A histidine near the start of a helix marks this site on the bacterial thiol-disulfide oxidoreductase DCC, with a loop glutamine and a methionine close by. The binder is a nanobody of 115 residues. Every structure and binding outcome described here comes from a computer model, and none has been measured.

Target sequence: MITVWYDAQCGLCSREINHYRRIAPAGIFHWRDVMASETELQQHGITVAQGLLALHARDDAGTIHQGVDAFILIWRQLKRWRLLAVLIALPGIRQAAGLAYRFFANWRFQKLTHCQVAAQQEKCD

Starting nanobody: QLQLVESGGGLVQAGGSMRLSCAASRNISNLVTGWHRQAPGKQRELVAKIFYRLTEYADSVKGRFTISRDNTKNTVYLQMNSLKVEDTAVYYCAAIEDEYDLEYWGQGTQVTVSS

Backbone model:
Amino acid sequence: MITVWYDAQCGLCSREINHYRRIAPAGIFHWRDVMASETELQQHGITVAQGLLALHARDDAGTIHQGVDAFILIWRQLKRWRLLAVLIALPGIRQAAGLAYRFFANWRFQKLTHCQVAAQQEKCD
Amino acid sequence: QLQLVESGGGLVQAGGSMRLSCAASRNISNLVTGWHRQAPGKQRELVAKIFYRLTEYADSVKGRFTISRDNTKNTVYLQMNSLKVEDTAVYYCAAIEDEYDLEYWGQGTQVTVSS
């Protein structure tokens, strides 16, 4: 069972994840809202702000994947997306996609009010 | 489509306490909710925000004001202690729905702190 933590209050993020939920085979994924999963994320050393910044997924072995690696893990389970997972996982392409994702994720994080409240709380802790 | 109604404002002496309430017309658990205020001749400023267990306060009110929320009553509260004359303003309840990029405001409630 693969667990995916996503930002349900981000319109773009939630629409993308909802697409995967519709096409995913039954019983493969547990889809979790970051804001409902604070305790579980903390057990993996992941703050709420980190969970809102980037997608996180735990594979069957208990390994945590972040950002583009979490997407690759998801795409490998989806028949029509499997080729994309293979291509993005290639050396060079993975690093470039990772950098592009980090840039996009930071931009989105700075734009959303709920992400900024989480960032301020973490700063005071 | 979301209505916010503030209550609890009025006149209070400096050093006193007051509690503002903001009743929402629907569930607000997934919204960033909070309070802003506007003093005469000044721009509207943030007072406090709450999102789940996460809070943010303006520096001028830290330690004196406490924001809280009761999701079962769809109500946001602002407990104001150790009030100063400088806190005199119209206080507005606000809610932000980041999922749809929507922003909602109440009509405002007057808080007057006399010396």
């Amino acid at each position: 069972m693969i667990t995916v933590w996503y930002d349900a209050q981000c319109g773009l993020c939630s629409r993308e994840i909802n697409h995967y939920r519709r096409i995913a085979p039954a019983g493969i994924f547990h889809w979790r809202d970051v804001m409902a999963s604070e305790t579980e994320l903390q057990q993996h050393g992941i703050t709420v702000a980190q969970g809102l910044l980037a997608l996180h997924a735990r594979d069957d072995a208990g390994t945590i994947h972040q950002g583009v690696d979490a997407f690759i893990l998801i795409w490998r389970q989806l028949k029509r997306w499997r080729l994309l997972a293979v291509l993005i996982a290639l050396p060079g392409i993975r690093q470039a996609a990772g950098l592009a994702y980090r840039f996009f994720a930071n931009w989105r994080f700075q734009k959303l009010t709920h992400c900024q409240v989480a960032a301020q709380q973490e700063k005071c802790d | 489509q979301l209505q916010l109604v503030e209550s609890g404002g009025g006149l209070v002496q400096a050093g006193g306490s007051m509690r503002l309430s903001c009743a929402a017309s629907r569930n607000i658990s997934n919204l960033v909710t909070g309070w802003h205020r506007q003093a005469p001749g000044k721009q509207r400023e943030l007072v406090a925000k709450i999102f789940y267990r996460l809070t943010e306060y303006a520096d001028s009110v830290k330690g004196r004001f406490t924001i809280s929320r009761d999701n079962t009553k769809n109500t946001v509260y602002l407990q104001m202690n150790s009030l100063k004359v400088e806190d005199t303003a119209v206080y507005y309840c606000a809610a932000i729905e980041d999922e749809y990029d929507l922003e909602y405001w109440g009509q405002g409630t007057q808080v007057t702190v006399s010396s």

Residues are numbered sequentially along each chain, without an antibody numbering scheme. Each design mutates the template, meaning the best design so far, which at first is the starting nanobody.

In the binder's CDR2, Y52 rests against the target's M35. What does Y52A do?

Prediction: The modelled interaction gets much weaker, and the nanobody can no longer be placed reliably. A methyl group probably cannot replace the broad ring that covers the methionine.

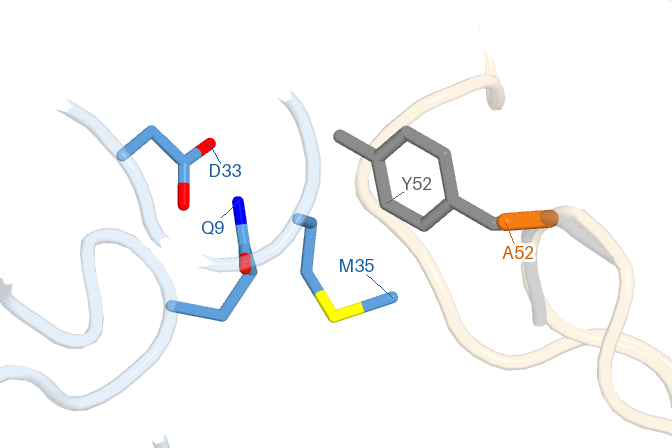
Y52A overlaid on the template's pose, with the old side chain gray, the new one orange and target residues Q9, D33 and M35 blue. Here and below, any dashes link polar atoms that lie close in one sampled model; the discussion ignores those that don't recur across predictions.

The binder's F51 touches the target's Q9, M35 and H114, the histidine that marks the site. How does F51Q fare?

Prediction: This is a far poorer predicted binder, with no dependable pose. Flexible, polar glutamine likely lacks the flat face needed between these residues.

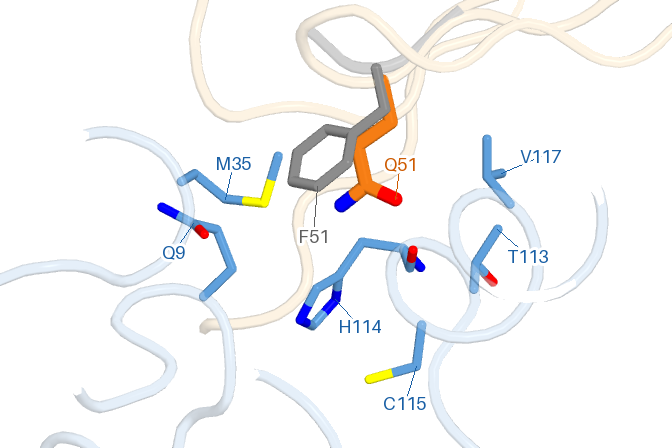
F51Q overlaid on the template's pose, among target residues including Q9, M35 and H114.

E56, also in CDR2, lies against the target's Q120. What follows from E56F?

Prediction: The modelled interaction weakens. Phenylalanine still meets Q120, and the binder's V32 and F51 gain contact with the target's V117, so the contacts do not explain the decline.

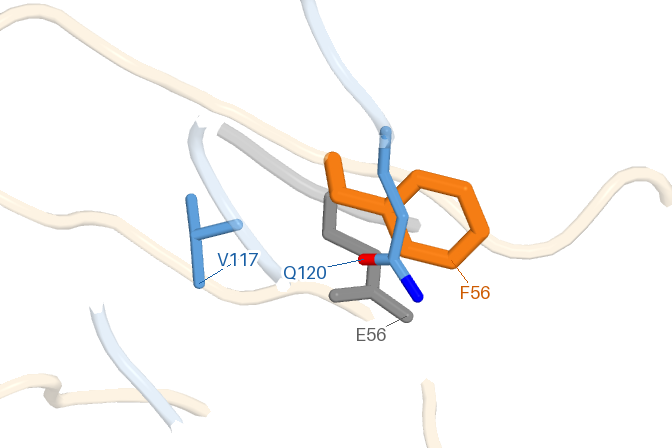
E56F beside target residues V117 and Q120.

In CDR3, D98 sits against the target's L112, T113 and H114, hydrogen bonding to the backbone of T113 and H114 and to the histidine side chain. What is the effect of D98T?

Prediction: Computed binding falls sharply, and the pose becomes uncertain. Aspartate probably caps the start of the target helix, where exposed backbone NH groups welcome a negative charge that threonine lacks.

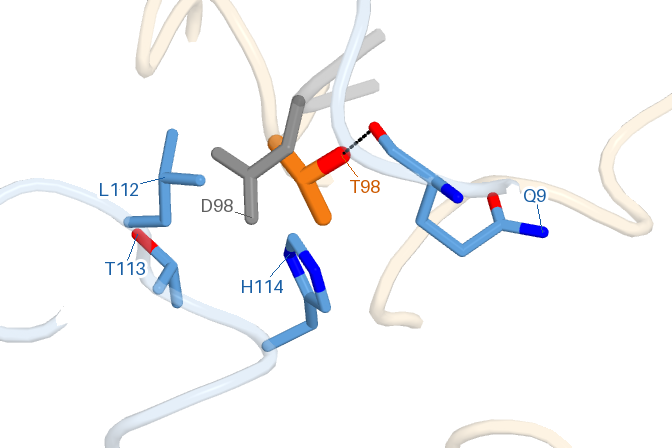
D98T with target residues Q9, L112, T113 and H114.

The binder's E99 makes a backbone-to-backbone hydrogen bond with the target's Q9. What happens when E99R reverses its charge?

Prediction: The modelled interaction gets stronger, and E99R joins the template. Arginine keeps the backbone bond, lies along Q9 and hydrogen bonds to the backbone of the target's A8, while the binder's N30 also meets Q9. A long side chain that donates hydrogen bonds seems to suit this target loop.

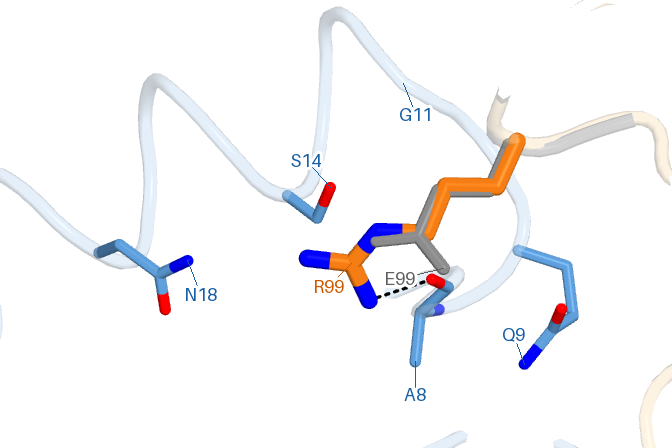
E99R with target residues A8, Q9, G11, S14 and N18.

The binder's Y52 covers the target's M35. How does Y52W, with its larger ring system, compare?

Prediction: Expected binding is about the same, so the template keeps tyrosine. Tryptophan touches the target's M35 and A36, and the binder's L54 also reaches M35. Either aromatic side chain apparently covers the methionine well enough.

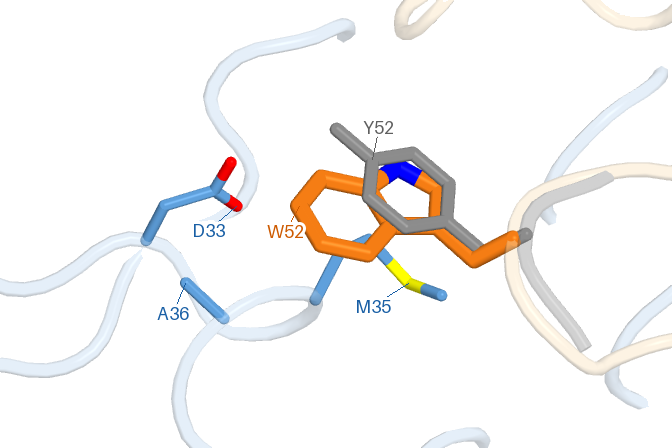
Y52W near target residues D33, M35 and A36.

T55 in CDR2 hydrogen bonds through its backbone to the target's Q121. What does T55L change?

Prediction: The design is a better predicted binder, and T55L is carried forward. The backbone bond remains, and the neighbouring L54 gains contact with the target's M35. The benefit may be indirect, through a shift in how CDR2 sits.

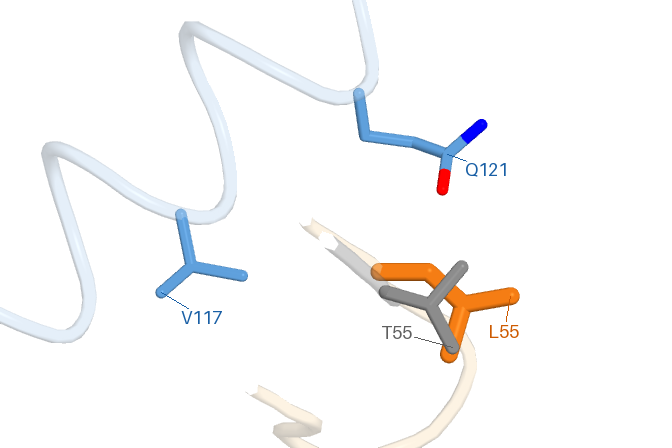
T55L beside target residues V117 and Q121.

F51R puts a positive charge where the binder's phenyl ring meets the target's Q9, M35 and H114. What results?

Prediction: The modelled interaction is far weaker, and no reliable arrangement emerges. A long, charged side chain is probably a poor match for a partly nonpolar space that holds a compact ring.

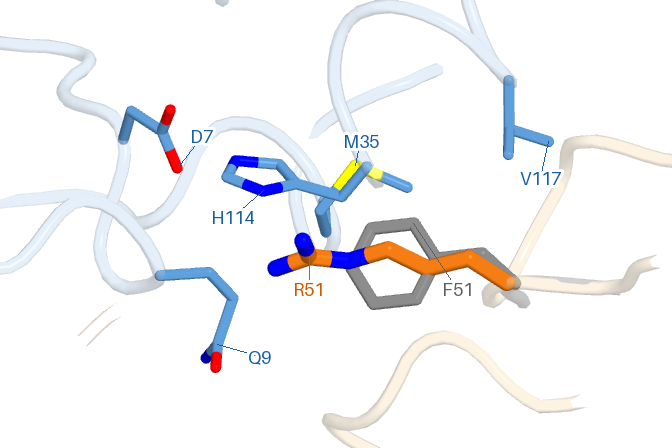
F51R overlaid on the template's pose, with target residues D7, Q9, M35, H114 and V117.

The binder's R99 lies along the target's Q9 and bonds to the backbone of A8 and Q9. With L55 now present, what does R99E do?

Prediction: Glutamate makes a poorer predicted binder, so arginine stays. The backbone bond to Q9 survives, but the A8 bond goes, as does the packing of binder residues 99 and 30 against Q9. This supports a role for the arginine side chain itself.

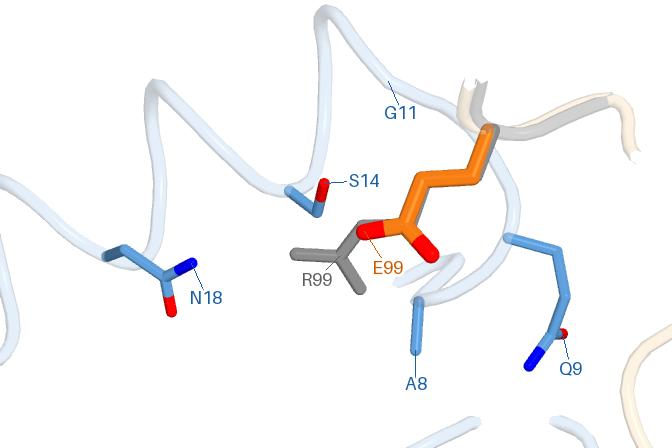
R99E with target residues A8, Q9, G11, S14 and N18.

R53 in CDR2 forms a salt bridge with the target's E38. How does R53K, which keeps the charge, perform?

Prediction: The modelled interaction gets weaker. Lysine loses the bridge and only grazes the target's Q121, and the binder's L54 parts from M35. Arginine's reach and forked tip likely matter in addition to its charge.

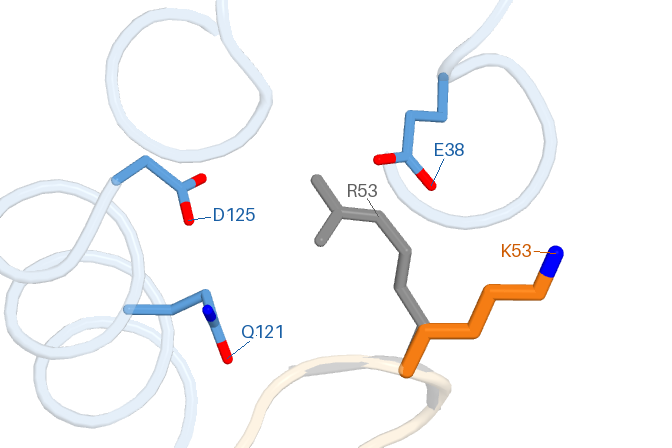
R53K with target residues E38, Q121 and D125.

The binder's D98 hydrogen bonds to the target's T113 and H114. What comes of placing a ring there with D98F?

Prediction: The result is a much poorer predicted binder that finds no convincing position. A phenyl ring cannot reproduce those hydrogen bonds and may crowd the helix.

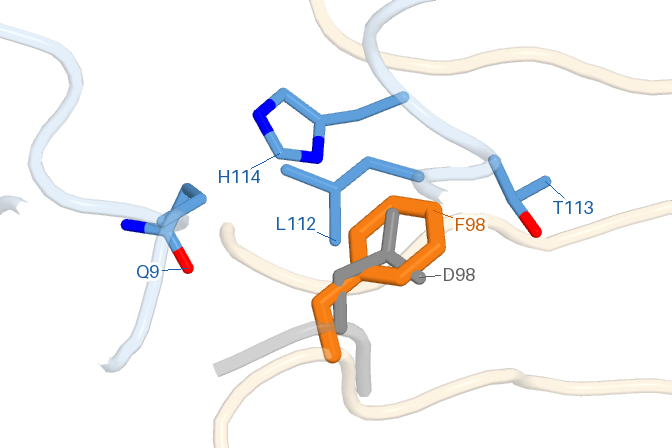
D98F overlaid on the template's pose, with target residues Q9, L112, T113 and H114.

What about D98H, which offers a polar ring to the same target residues, T113 and H114?

Prediction: Modelled binding again drops steeply, leaving the pose in doubt. Histidine can form hydrogen bonds, but it is bulkier than aspartate and carries no negative charge, which probably makes it a poor cap here.

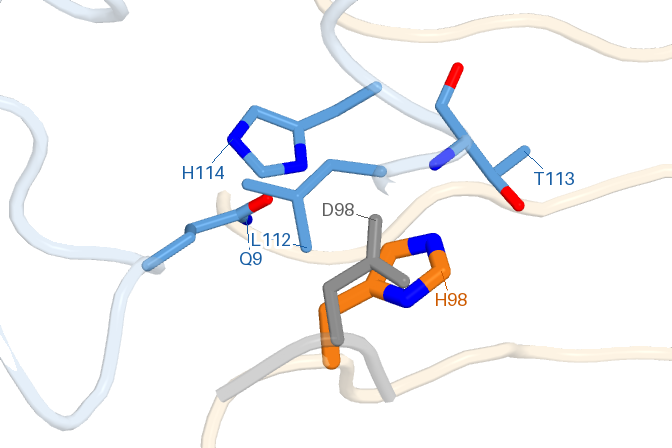
D98H with target residues Q9, L112, T113 and H114.

D98V stays close in size to the aspartate that bonds to the target's T113 and H114. How does it fare?

Prediction: The modelled interaction becomes far weaker, with no trustworthy placement. Size alone seems insufficient, since valine's side chain cannot accept a hydrogen bond.

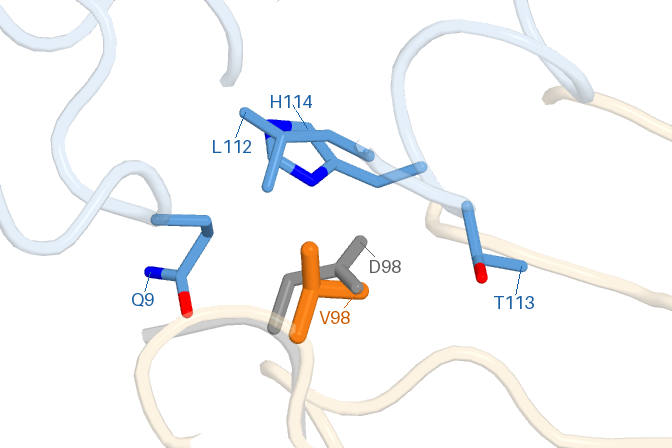
D98V overlaid on the template's pose, with target residues Q9, L112, T113 and H114.

R53T replaces the binder's salt bridge partner for the target's E38 with a short, neutral residue. What is the outcome?

Prediction: This design is a poorer predicted binder. Threonine does hydrogen bond to E38, but that is probably worth less than arginine's charged pairing.

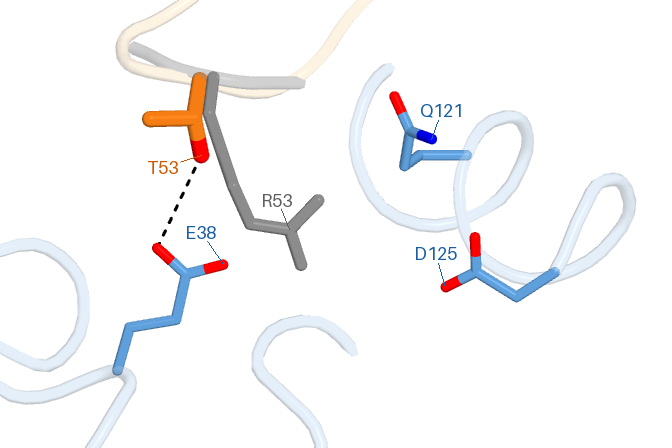
R53T with target residues E38, Q121 and D125.

In the template, K49 of CDR2 leans on the target's T113 and V117. What does K49Y bring?

Prediction: The modelled interaction strengthens, and K49Y enters the template. Tyrosine touches the same residues, so the contacts alone give no explanation. Its rigid ring may cover this helix face better than a flexible, charged lysine.

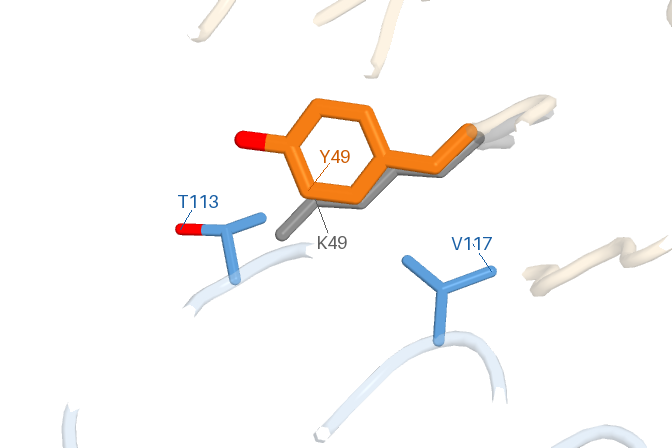
K49Y against target residues T113 and V117.

I96 in CDR3 also rests on the target's T113. What happens with I96S?

Prediction: Expected binding is much weaker, and the nanobody has no well-defined pose. Small, polar serine likely removes hydrophobic cover from T113, next to the hydrogen bonds made by the binder's D98.

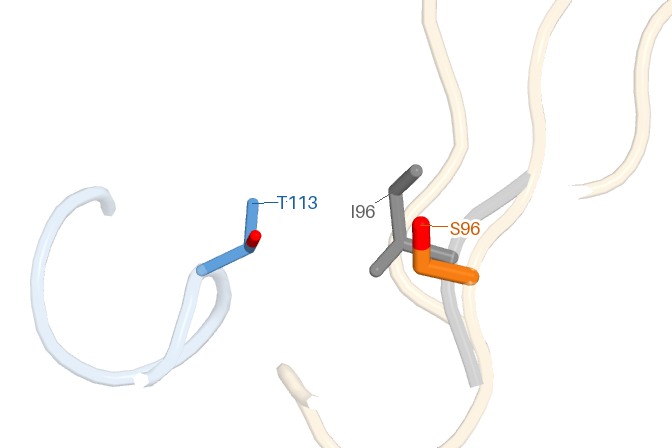
I96S overlaid on the template's pose, beside target residue T113.

The binder's F51 lies among the target's Q9, M35 and H114. How does F51H compare?

Prediction: The modelled interaction is essentially unchanged, and the template retains phenylalanine. Histidine keeps contact with M35 and H114, though not Q9. Set beside glutamine and arginine, it suggests that a flat aromatic ring is the key feature, even a polar one.

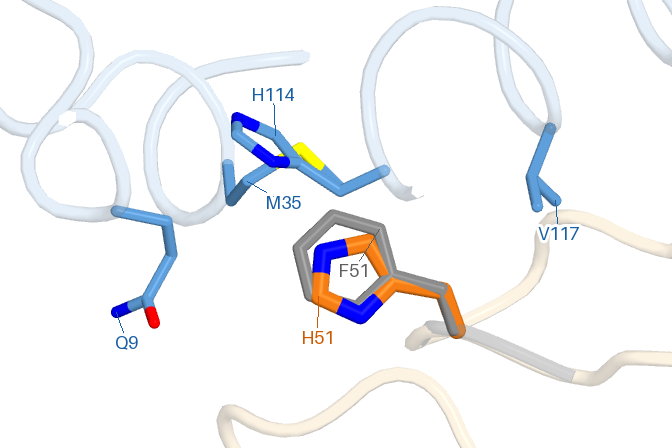
F51H with target residues Q9, M35, H114 and V117.

Y52I swaps the binder's ring on the target's M35 for a branched hydrophobic side chain. What follows?

Prediction: Isoleucine gives a far poorer predicted binder. It still touches M35, but the binder's R53 loses a salt bridge to the target's D125. An aromatic residue may both fit the methionine better and help position the neighbouring arginine.

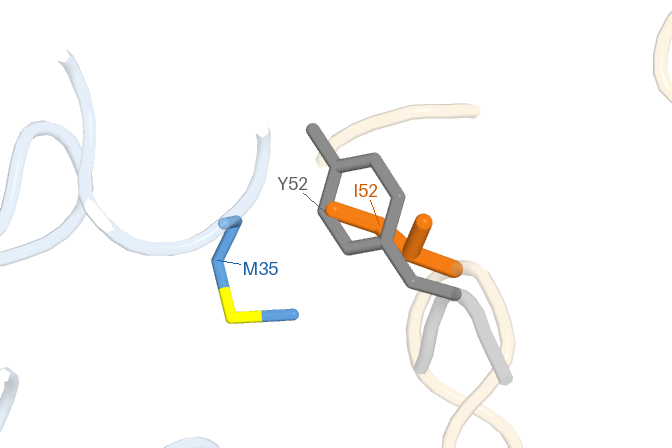
Y52I beside target residue M35.

F51A leaves a methyl group where the binder's ring meets the target's Q9, M35 and H114. What is its effect?

Prediction: The modelled interaction weakens greatly, and the placement is unreliable. Alanine probably leaves a gap that phenylalanine or histidine can fill.

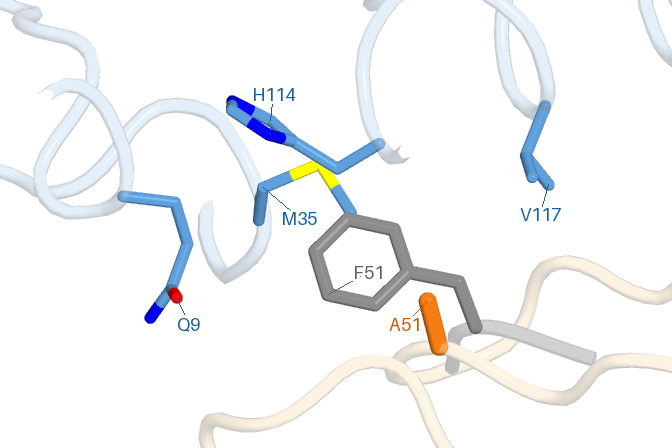
F51A overlaid on the template's pose, with target residues Q9, M35, H114 and V117.

The best design overall is K49Y+T55L+E99R, a far better predicted binder than the starting nanobody, with a confidently modelled interface.

Final nanobody: QLQLVESGGGLVQAGGSMRLSCAASRNISNLVTGWHRQAPGKQRELVAYIFYRLLEYADSVKGRFTISRDNTKNTVYLQMNSLKVEDTAVYYCAAIEDRYDLEYWGQGTQVTVSS

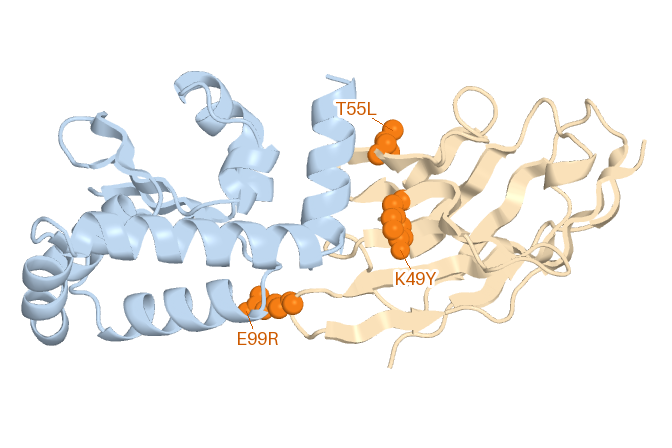
The whole final complex, with the target pale blue, the binder pale orange and the side chains of K49Y+T55L+E99R as orange spheres.

Against this target, the predictions favor a binder that caps the helix at T113 and H114 and sets aromatic rings around M35. The apparent cap is the binder's D98, for which threonine, phenylalanine, histidine and valine are all very poor substitutes. The rings belong at binder positions 51, as phenylalanine or histidine, and 52, as tyrosine or tryptophan. Hydrophobic I96 completes this core by covering the target's T113.

Around the core, the predictions favor arginine at binder position 53 to pair with the target's E38 and D125, arginine at 99 along the target's Q9, and tyrosine at 49 over the target's T113 and V117. Leucine is preferred to threonine at 55, and glutamate to phenylalanine at 56, for less clear reasons. The changes to avoid most are removing the carboxylate at 98, losing the ring at 51 or 52, and making 96 small and polar. Even lysine for arginine at 53 costs predicted binding, and extra contacts do not by themselves make the modelled interaction stronger.